Fitting a minibinder to a Leptospira zinc finger protein

How can a small protein cover exposed hydrocarbon while accommodating the charges around it? That is the problem posed by this site on a CHC2 zinc finger domain-containing protein from Leptospira, where a largely helical surface mixes aliphatic side chains with acidic, basic and hydroxyl groups.

Target sequence: MSNPPRPTLEELKRTVDLASLVRSYGVELKNHGKNLVGRCPFHEDKTPSFVVTPTKNLWHCMGACQTGGSAIDFVMKKEGVRIREAI

Starting binder, 91 residues: SVVKKFLNAFKKYLSKKELSPEERAEEFLKEMKRIVKEARKDKKLAEQLQPDVILTFLMAHEYFKENGYSKKETELFFKAIIEVLKEVNKN

Here is the predicted structure of the unmutated complex.
Amino acid sequence: MSNPPRPTLEELKRTVDLASLVRSYGVELKNHGKNLVGRCPFHEDKTPSFVVTPTKNLWHCMGACQTGGSAIDFVMKKEGVRIREAI
Amino acid sequence: SVVKKFLNAFKKYLSKKELSPEERAEEFLKEMKRIVKEARKDKKLAEQLQPDVILTFLMAHEYFKENGYSKKETELFFKAIIEVLKEVNKN
Repeated sequence: MSNPPRPTLEELKRTVDLASLVRSYGVELKNHGKNLVGRCPFHEDKTPSFVVTPTKNLWHCMGACQTGGSAIDFVMKKEGVRIREAI
Repeated sequence: SVVKKFLNAFKKYLSKKELSPEERAEEFLKEMKRIVKEARKDKKLAEQLQPDVILTFLMAHEYFKENGYSKKETELFFKAIIEVLKEVNKN
């Protein structure tokens, strides 16, 4: 039982508003075409490189991190230590 | 944030083992919705509701993994979490 069943995890991802979630962590996101762009919260980002694609509900850092994912991946990356310590 | 209140709801869920998994999930969902409704009265708390629910989900997932809970019980709990997220995202 390492992860929730796949259908439940996918439904959770669809239910989360990723842009709202990212903004709740203090990331200012501005419209740029079909994407939202801001400064990456995971590295010292002087040039906006963090991209949220609302139609896909995915994020990607185009800068130093070169990583991306779902809302789950975002929270795990922001809160990983806190999650482990709470147990 | 309301993470402590959400975790207390999760602890209450864990303590009611005499109830069926369905009944525990229902009570958890009701308590989580009450916490959400109250938190919406405070703009700062309301803005943190979505990450607070996701964080609670991840912490509960780690707890279930470490303590060997059944697939059925964990699925019912996670479906309740999804319903809380839907409640948070309603206007």

The binder initially meets the target through its third and fourth helices. Each mutant is built from, and compared with, the best design so far, called the incumbent. Substitutions are always in the binder, and the residues they touch belong to the target. All structures and outcomes here are computed predictions about the interface, not measurements.

1. What does P51L+L55Y+K65Y do? In helix 3, Pro51 rests on target Leu21, Ser24 and Tyr25, Leu55 lies against Glu79, Arg82 and Ile83, and Lys65 has no regular partner. Result: The modelled interface deteriorates sharply. Leu51 keeps only Tyr25, and Tyr55 makes no stable contact, although Tyr65 reaches Arg84. Binder Met59 also loses Ile83 and Ala86, suggesting that the ring at 55 fits poorly and unsettles its neighbours.

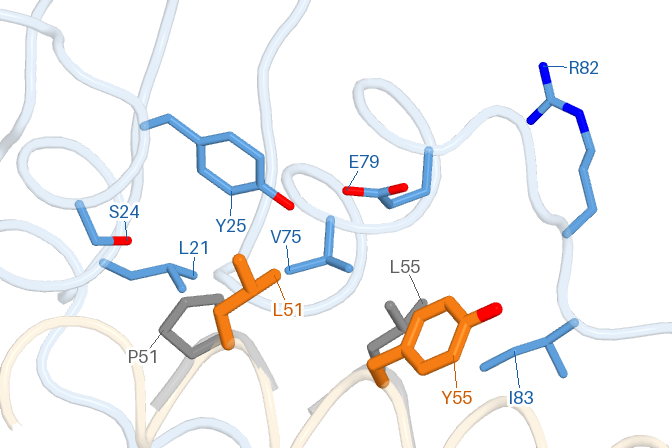
P51L and L55Y near target Leu21, Tyr25 and Ile83, with old side chains gray, new ones orange and target residues blue. Only one of the repeated predictions is pictured each time, with dashes for its possible hydrogen bonds; the text counts only contacts that most of the models share.

2. Can helix 3 take the polar pair L55N+L58E? Leu55 covers Glu79, Arg82 and Ile83, while Leu58 meets Val75, Met76 and Ile83. Result: The deterioration is severe, and the binder cannot be placed reliably. Burying an amide and a carboxylate against hydrocarbon probably costs hydration that nothing repays.

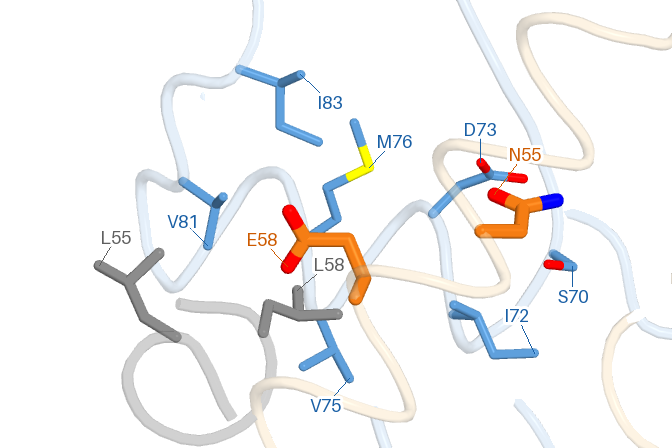
L55N and L58E beside target Val75, Met76 and Ile83.

3. How does V3W+Q50N+I82Q fare? Val3, in helix 1, grazes target Arg82. Gln50 lies against Val16 and Asp17, hydrogen bonding to the latter's backbone, and Ile82 in helix 4 covers Thr8, Glu11 and Leu12. Result: The modelled interface deteriorates greatly, leaving no trustworthy binding arrangement. A shorter amide might miss the backbone, and glutamine is a poor cover for Leu12, but the effects cannot be separated.

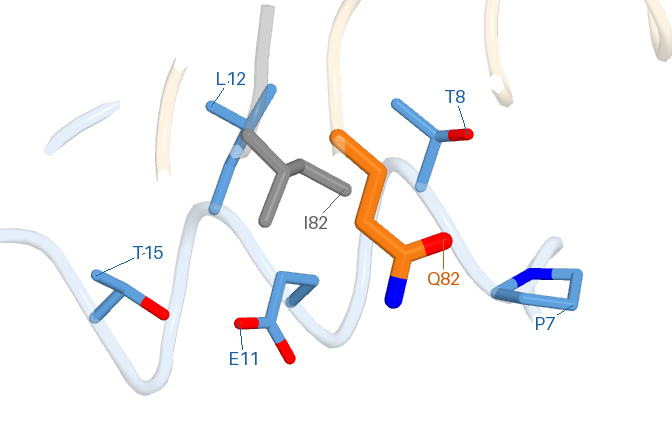
I82Q with target Thr8, Glu11 and Leu12.

4. What follows from P51R+L58I? Pro51 touches Leu21, Ser24 and Tyr25, and Leu58 touches Val75, Met76 and Ile83. Result: The modelled interface improves, and this mutant becomes the incumbent. Arg51 lies on Tyr25 and hydrogen bonds to the Ser24 backbone, which binder Gln48 releases. Ile58 retains the old partners and adds Ile72, while binder Leu55 gains Val75. Fuller nonpolar packing may explain the gain, though neither substitution is tested alone.

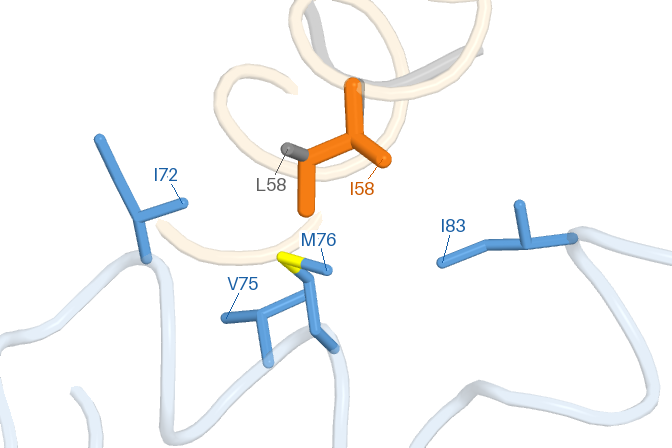
L58I among target Ile72, Val75, Met76 and Ile83.

5. How do the polar rings of F57H+L85Y behave? Phe57 sits against Leu9, Leu12 and Ile72, and Leu85 against Leu12, Thr15 and Val16. Result: A large deterioration follows. His57 holds only Leu12, while Tyr85 loses that residue and keeps Thr15 and Val16. Both substitutions thin the cover over the target's aliphatic surface, the likely cause.

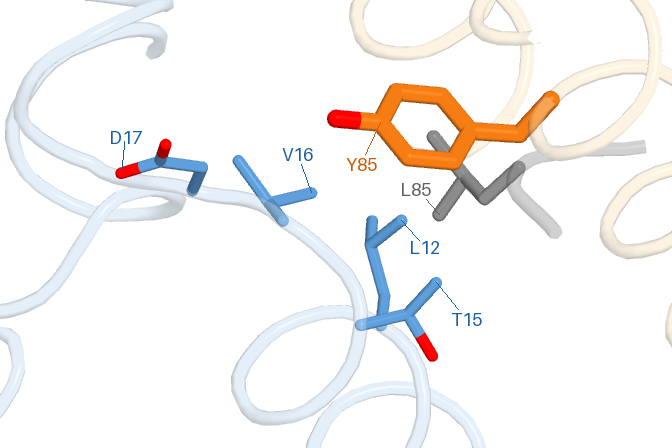
L85Y near target Leu12, Thr15 and Val16.

6. What about I54L+M59Q+N89K? Ile54 contacts Val16, Leu21 and Val75; Met59 contacts Arg82, Ile83 and Ala86; Asn89 hydrogen bonds to the Thr15 backbone. Result: The modelled interface is essentially unchanged, and the incumbent stays. Leu54 keeps the same partners, and Lys89 preserves the hydrogen bond while leaning on Thr15. Gln59 loses steady contact, so the methionine's packing appears dispensable, unless the other changes compensate.

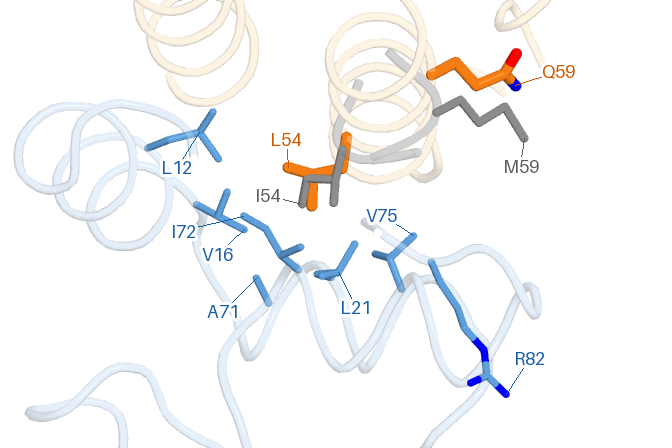
I54L and M59Q with target Val16, Leu21, Val75 and Arg82.

7. What happens with F64Y+F78H? Neither phenylalanine touches the target consistently in the incumbent. Result: The modelled interface deteriorates. Tyr64 remains out of contact, while His78 picks up Pro4 and Thr8. These contacts do not explain the loss; the more polar rings might disturb the binder's own packing.

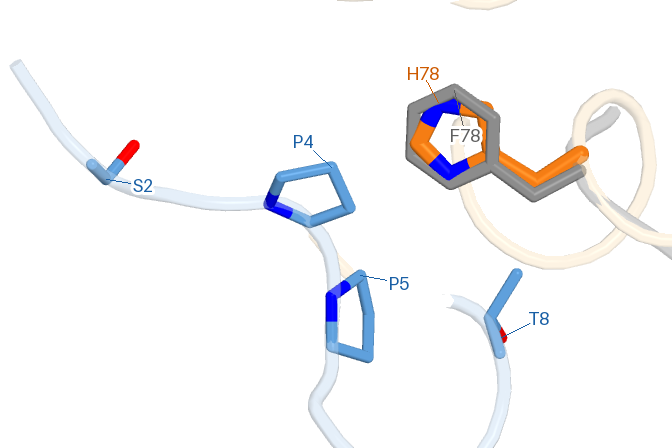
F78H beside target Pro4 and Thr8.

8. Where does E66W+K86M lead? Glu66 just brushes Ile87, and Lys86 forms a salt bridge with Glu11. Result: It leads to a poorer modelled interface. Trp66 is as marginal as the glutamate, and Met86 touches Glu11 but cannot pair with its charge. Losing that bridge is a plausible cause, though binder Arg51 also drops its hydrogen bond.

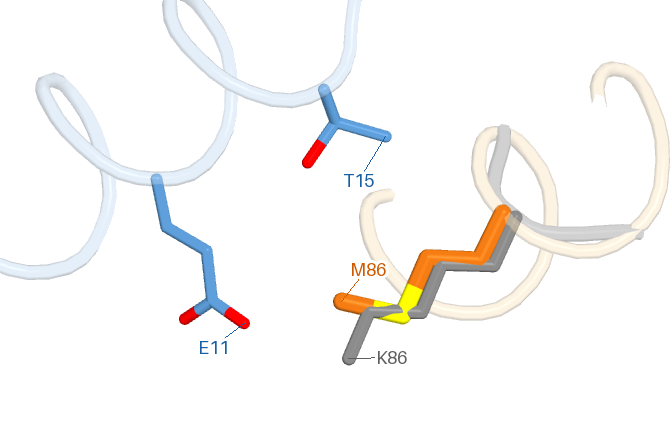
K86M with target Glu11 and Thr15.

9. How does the site respond to Q50E+L85S+K86Y? Gln50 bonds to the Asp17 backbone, Leu85 covers Leu12, Thr15 and Val16, and Lys86 pairs with Glu11. Result: The modelled interface deteriorates so far that the binder's position is uncertain. Glutamate would bring negative charge near Asp17, serine offers little hydrocarbon, and tyrosine cannot form the salt bridge. Any of these could contribute.

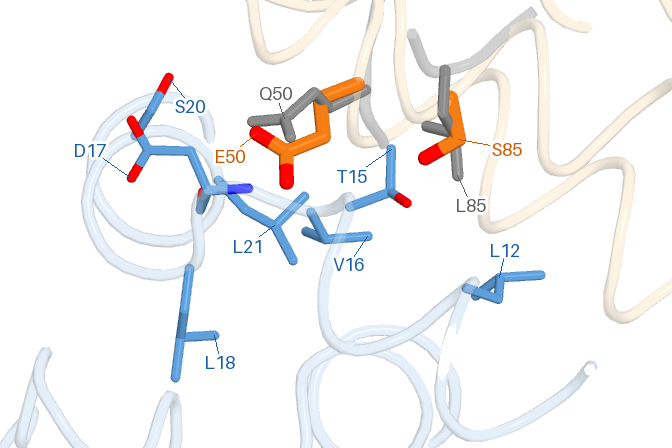
Q50E and L85S, overlaid on the incumbent's pose, near target Leu12, Val16 and Asp17.

10. What comes of E66R+I82T+K86E? Glu66 skims Ile87, Ile82 rests on Glu11 and Leu12, and Lys86 bridges to Glu11. Result: The modelled interface worsens, despite Arg66 settling on Ile87 and helix 3 picking up target Met1. Thr82 loses Leu12, and Glu86 touches Thr15 instead of Glu11. The lost packing and reversed charge probably outweigh those peripheral additions.

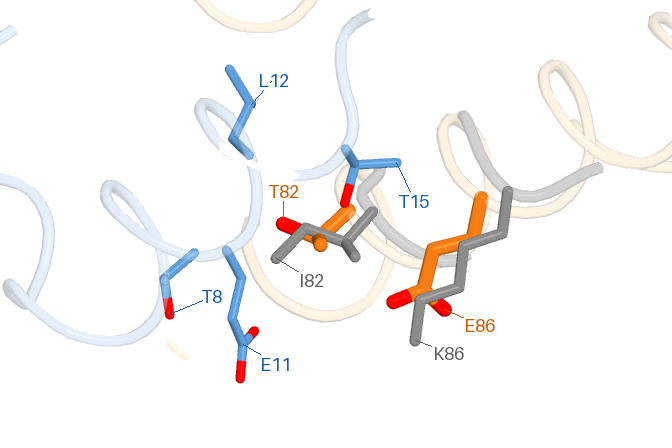
I82T and K86E facing target Glu11, Leu12 and Thr15.

11. What is the effect of I58F+H61F+I82L? Ile58 meets Ile72, Val75, Met76 and Ile83, His61 has no lasting contact, and Ile82 meets Glu11 and Leu12. Result: The modelled interface deteriorates. Phe61 reaches Ser2, Asn3 and Pro4, and Leu82 adds Thr8. Phe58 gains Leu9 and Leu12 but abandons Val75 and Met76, and binder Leu55 loses Val75 too. The ring may be too bulky for the space the isoleucine filled.

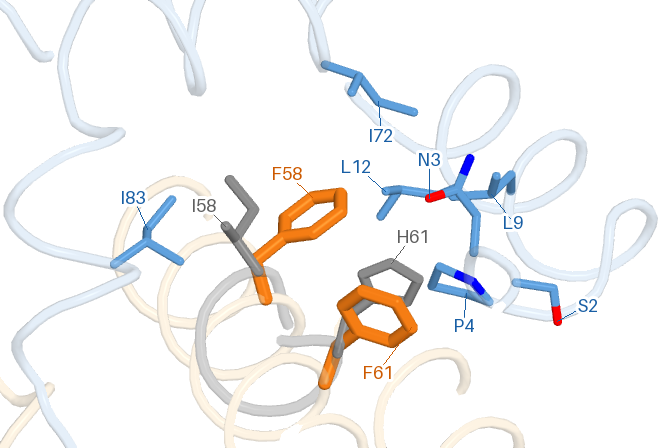
I58F and H61F with target Pro4, Leu9, Leu12, Ile72 and Ile83.

12. What does trimming side chains with R51A+K65G do? Arg51 touches Tyr25 and bonds to the Ser24 backbone, while Lys65 has no steady partner. Result: The modelled interface holds about level, and the incumbent remains. Ala51 still touches Tyr25, Gly65 contacts nothing steadily, and binder His61 gains a bond to the Ser2 backbone. Arginine's hydrogen bond therefore seems inessential.

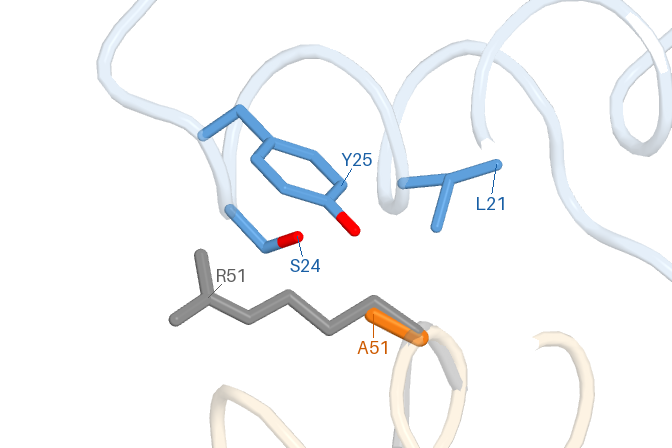
R51A beside target Leu21, Ser24 and Tyr25.

13. How does E47N+L55I+I82G compare? Glu47 only grazes Ser24, Leu55 contacts Val75, Glu79 and Ile83, and Ile82 contacts Glu11 and Leu12. Result: This mutant's modelled interface deteriorates. Asn47 stays marginal, Ile55 misses Val75, and Gly82 scarcely reaches Leu12. Binder Glu83 also comes close to target Glu11. Thinner packing and repulsion between these acids are reasonable suspects.

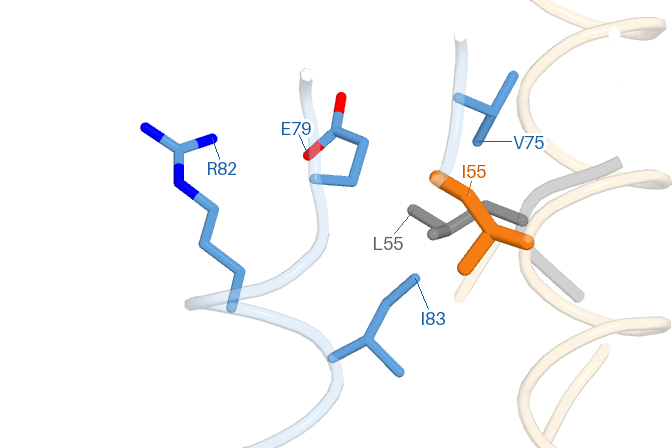
L55I near target Val75, Glu79 and Ile83.

14. What happens with L55D+Y69Q+F78W? Leu55 lies on Val75, Glu79 and Ile83; neither the loop residue Tyr69 nor Phe78 has a steady target partner. Result: The modelled interface deteriorates steeply. Gln69 stays clear, and Trp78 touches Pro4 and Thr8. Asp55 forms a salt bridge with target Arg82, but sits near the like charge of Glu79 and gives up the leucine's packing, apparently a poor exchange.

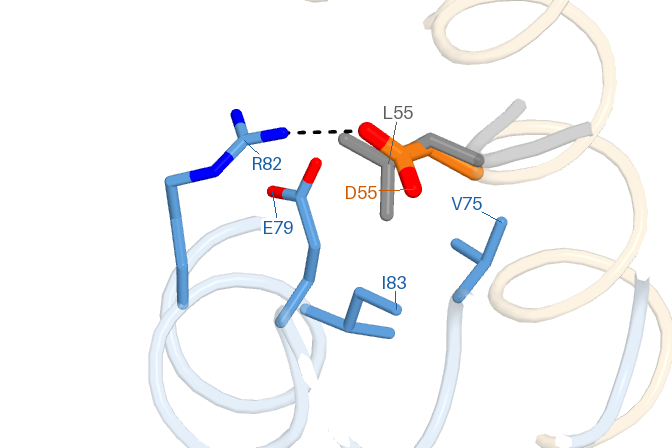
L55D with target Glu79, Arg82, Val75 and Ile83.

15. And I54F+I58L+F78L? Ile54 touches Val16, Leu21 and Val75; Ile58 touches Ile72, Val75, Met76 and Ile83; Phe78 has no consistent contact. Result: The modelled interface improves, giving a new incumbent. Phe54 keeps the old partners and extends to Leu12, Ala71 and Ile72. The restored Leu58 loses Met76, and Leu78 meets Thr8. Binder Gln50 gains a hydrogen bond to Ser20, while Leu7 and Phe10 in helix 1 reach Ile87. The ring plausibly fills a hydrophobic hollow, but the credit belongs to the combination.

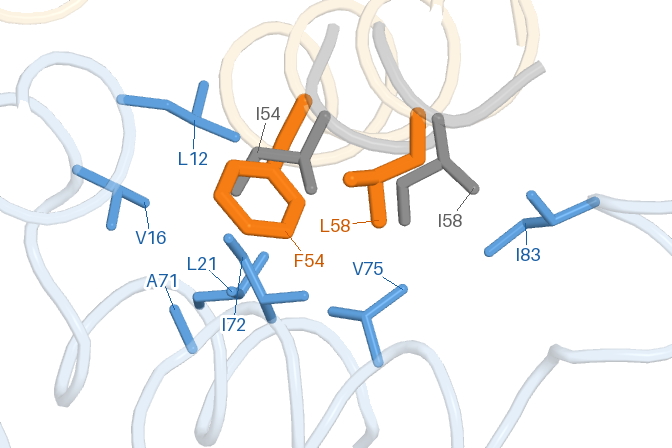
I54F and I58L among target Leu12, Val16, Leu21, Ala71, Ile72 and Val75.

16. What does Q50I+E62K bring? Gln50 rests on Val16 and hydrogen bonds to Ser20 and the Asp17 backbone, whereas Glu62 lightly brushes Ile83 and Arg84. Result: It brings a large deterioration. Ile50 only skims its surroundings, and its side chain cannot hydrogen bond. Lys62 presses against Ile83 and the positively charged Arg84. The missing bonds are a likely cause, perhaps compounded by repulsion.

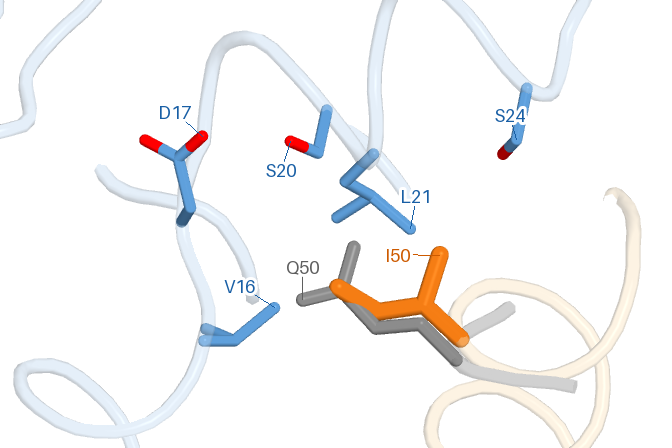
Q50I near target Val16, Asp17 and Ser20.

17. How does Q48N+K79P+I82L turn out? Gln48 grazes Ser24, Lys79 lies on Thr8, and Ile82 covers Thr8, Glu11 and Leu12. Result: The modelled interface deteriorates. Asn48 remains marginal, Pro79 touches Pro7, and Leu82 trades Thr8 for Pro7 and Thr15. Binder Leu85 loses Val16. Proline lacks the backbone NH that a helix uses and may distort helix 4.

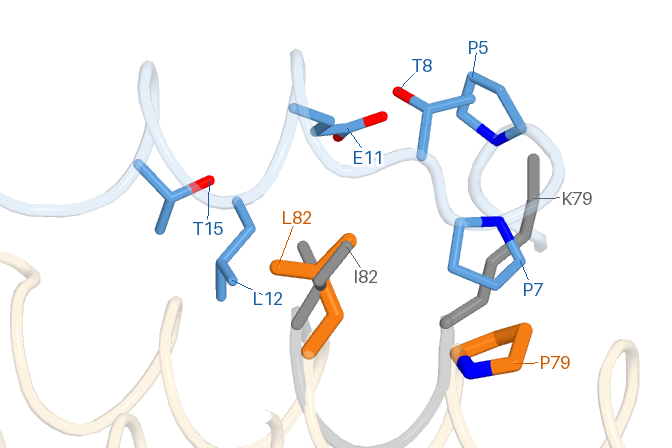
K79P and I82L with target Pro7, Thr8, Glu11 and Leu12.

The best design is mutant 15, which differs from the start by P51R+I54F+F78L. Its modelled interface is improved and confidently predicted.

Final sequence: SVVKKFLNAFKKYLSKKELSPEERAEEFLKEMKRIVKEARKDKKLAEQLQRDVFLTFLMAHEYFKENGYSKKETELFLKAIIEVLKEVNKN

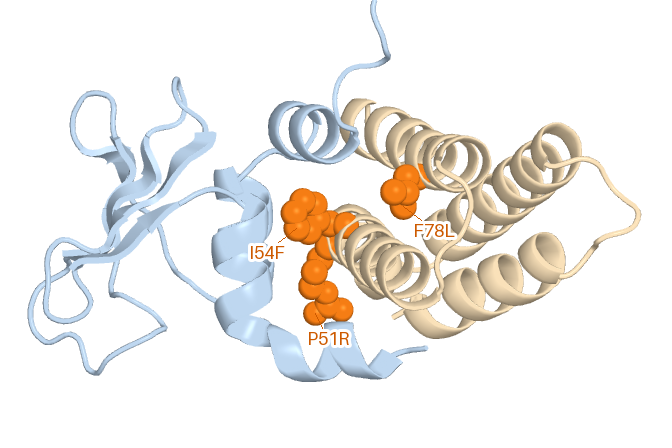
The final complex, with the target pale blue, the binder pale orange and side chains that differ from the start as orange spheres.

What does this target want? Since substitutions come in groups, each preference is an inference. The predictions favor a nonpolar core on binder helix 3: phenylalanine at 54 between target Leu12, Leu21 and Val75, leucine at 55 against Ile83, phenylalanine at 57 over Leu9 and Leu12, and leucine or isoleucine at 58 against Ile72, Val75 and Ile83. On helix 4, they favor Ile82 over target Leu12 and Leu85 against Thr15 and Val16, with leucine at 78 beside Thr8.

Around this core, they favor binder Gln50 bonding to target Ser20 and the Asp17 backbone, and binder Lys86 pairing with target Glu11. Binder positions 51, 59 and 89 appear more tolerant. The predictions argue against polar or charged side chains in the core, aromatic rings at 55 or 58, small residues at 82 or 85, and proline within helix 4. Extra contacts at the periphery do not appear to repay a disturbed core or a lost polar partner.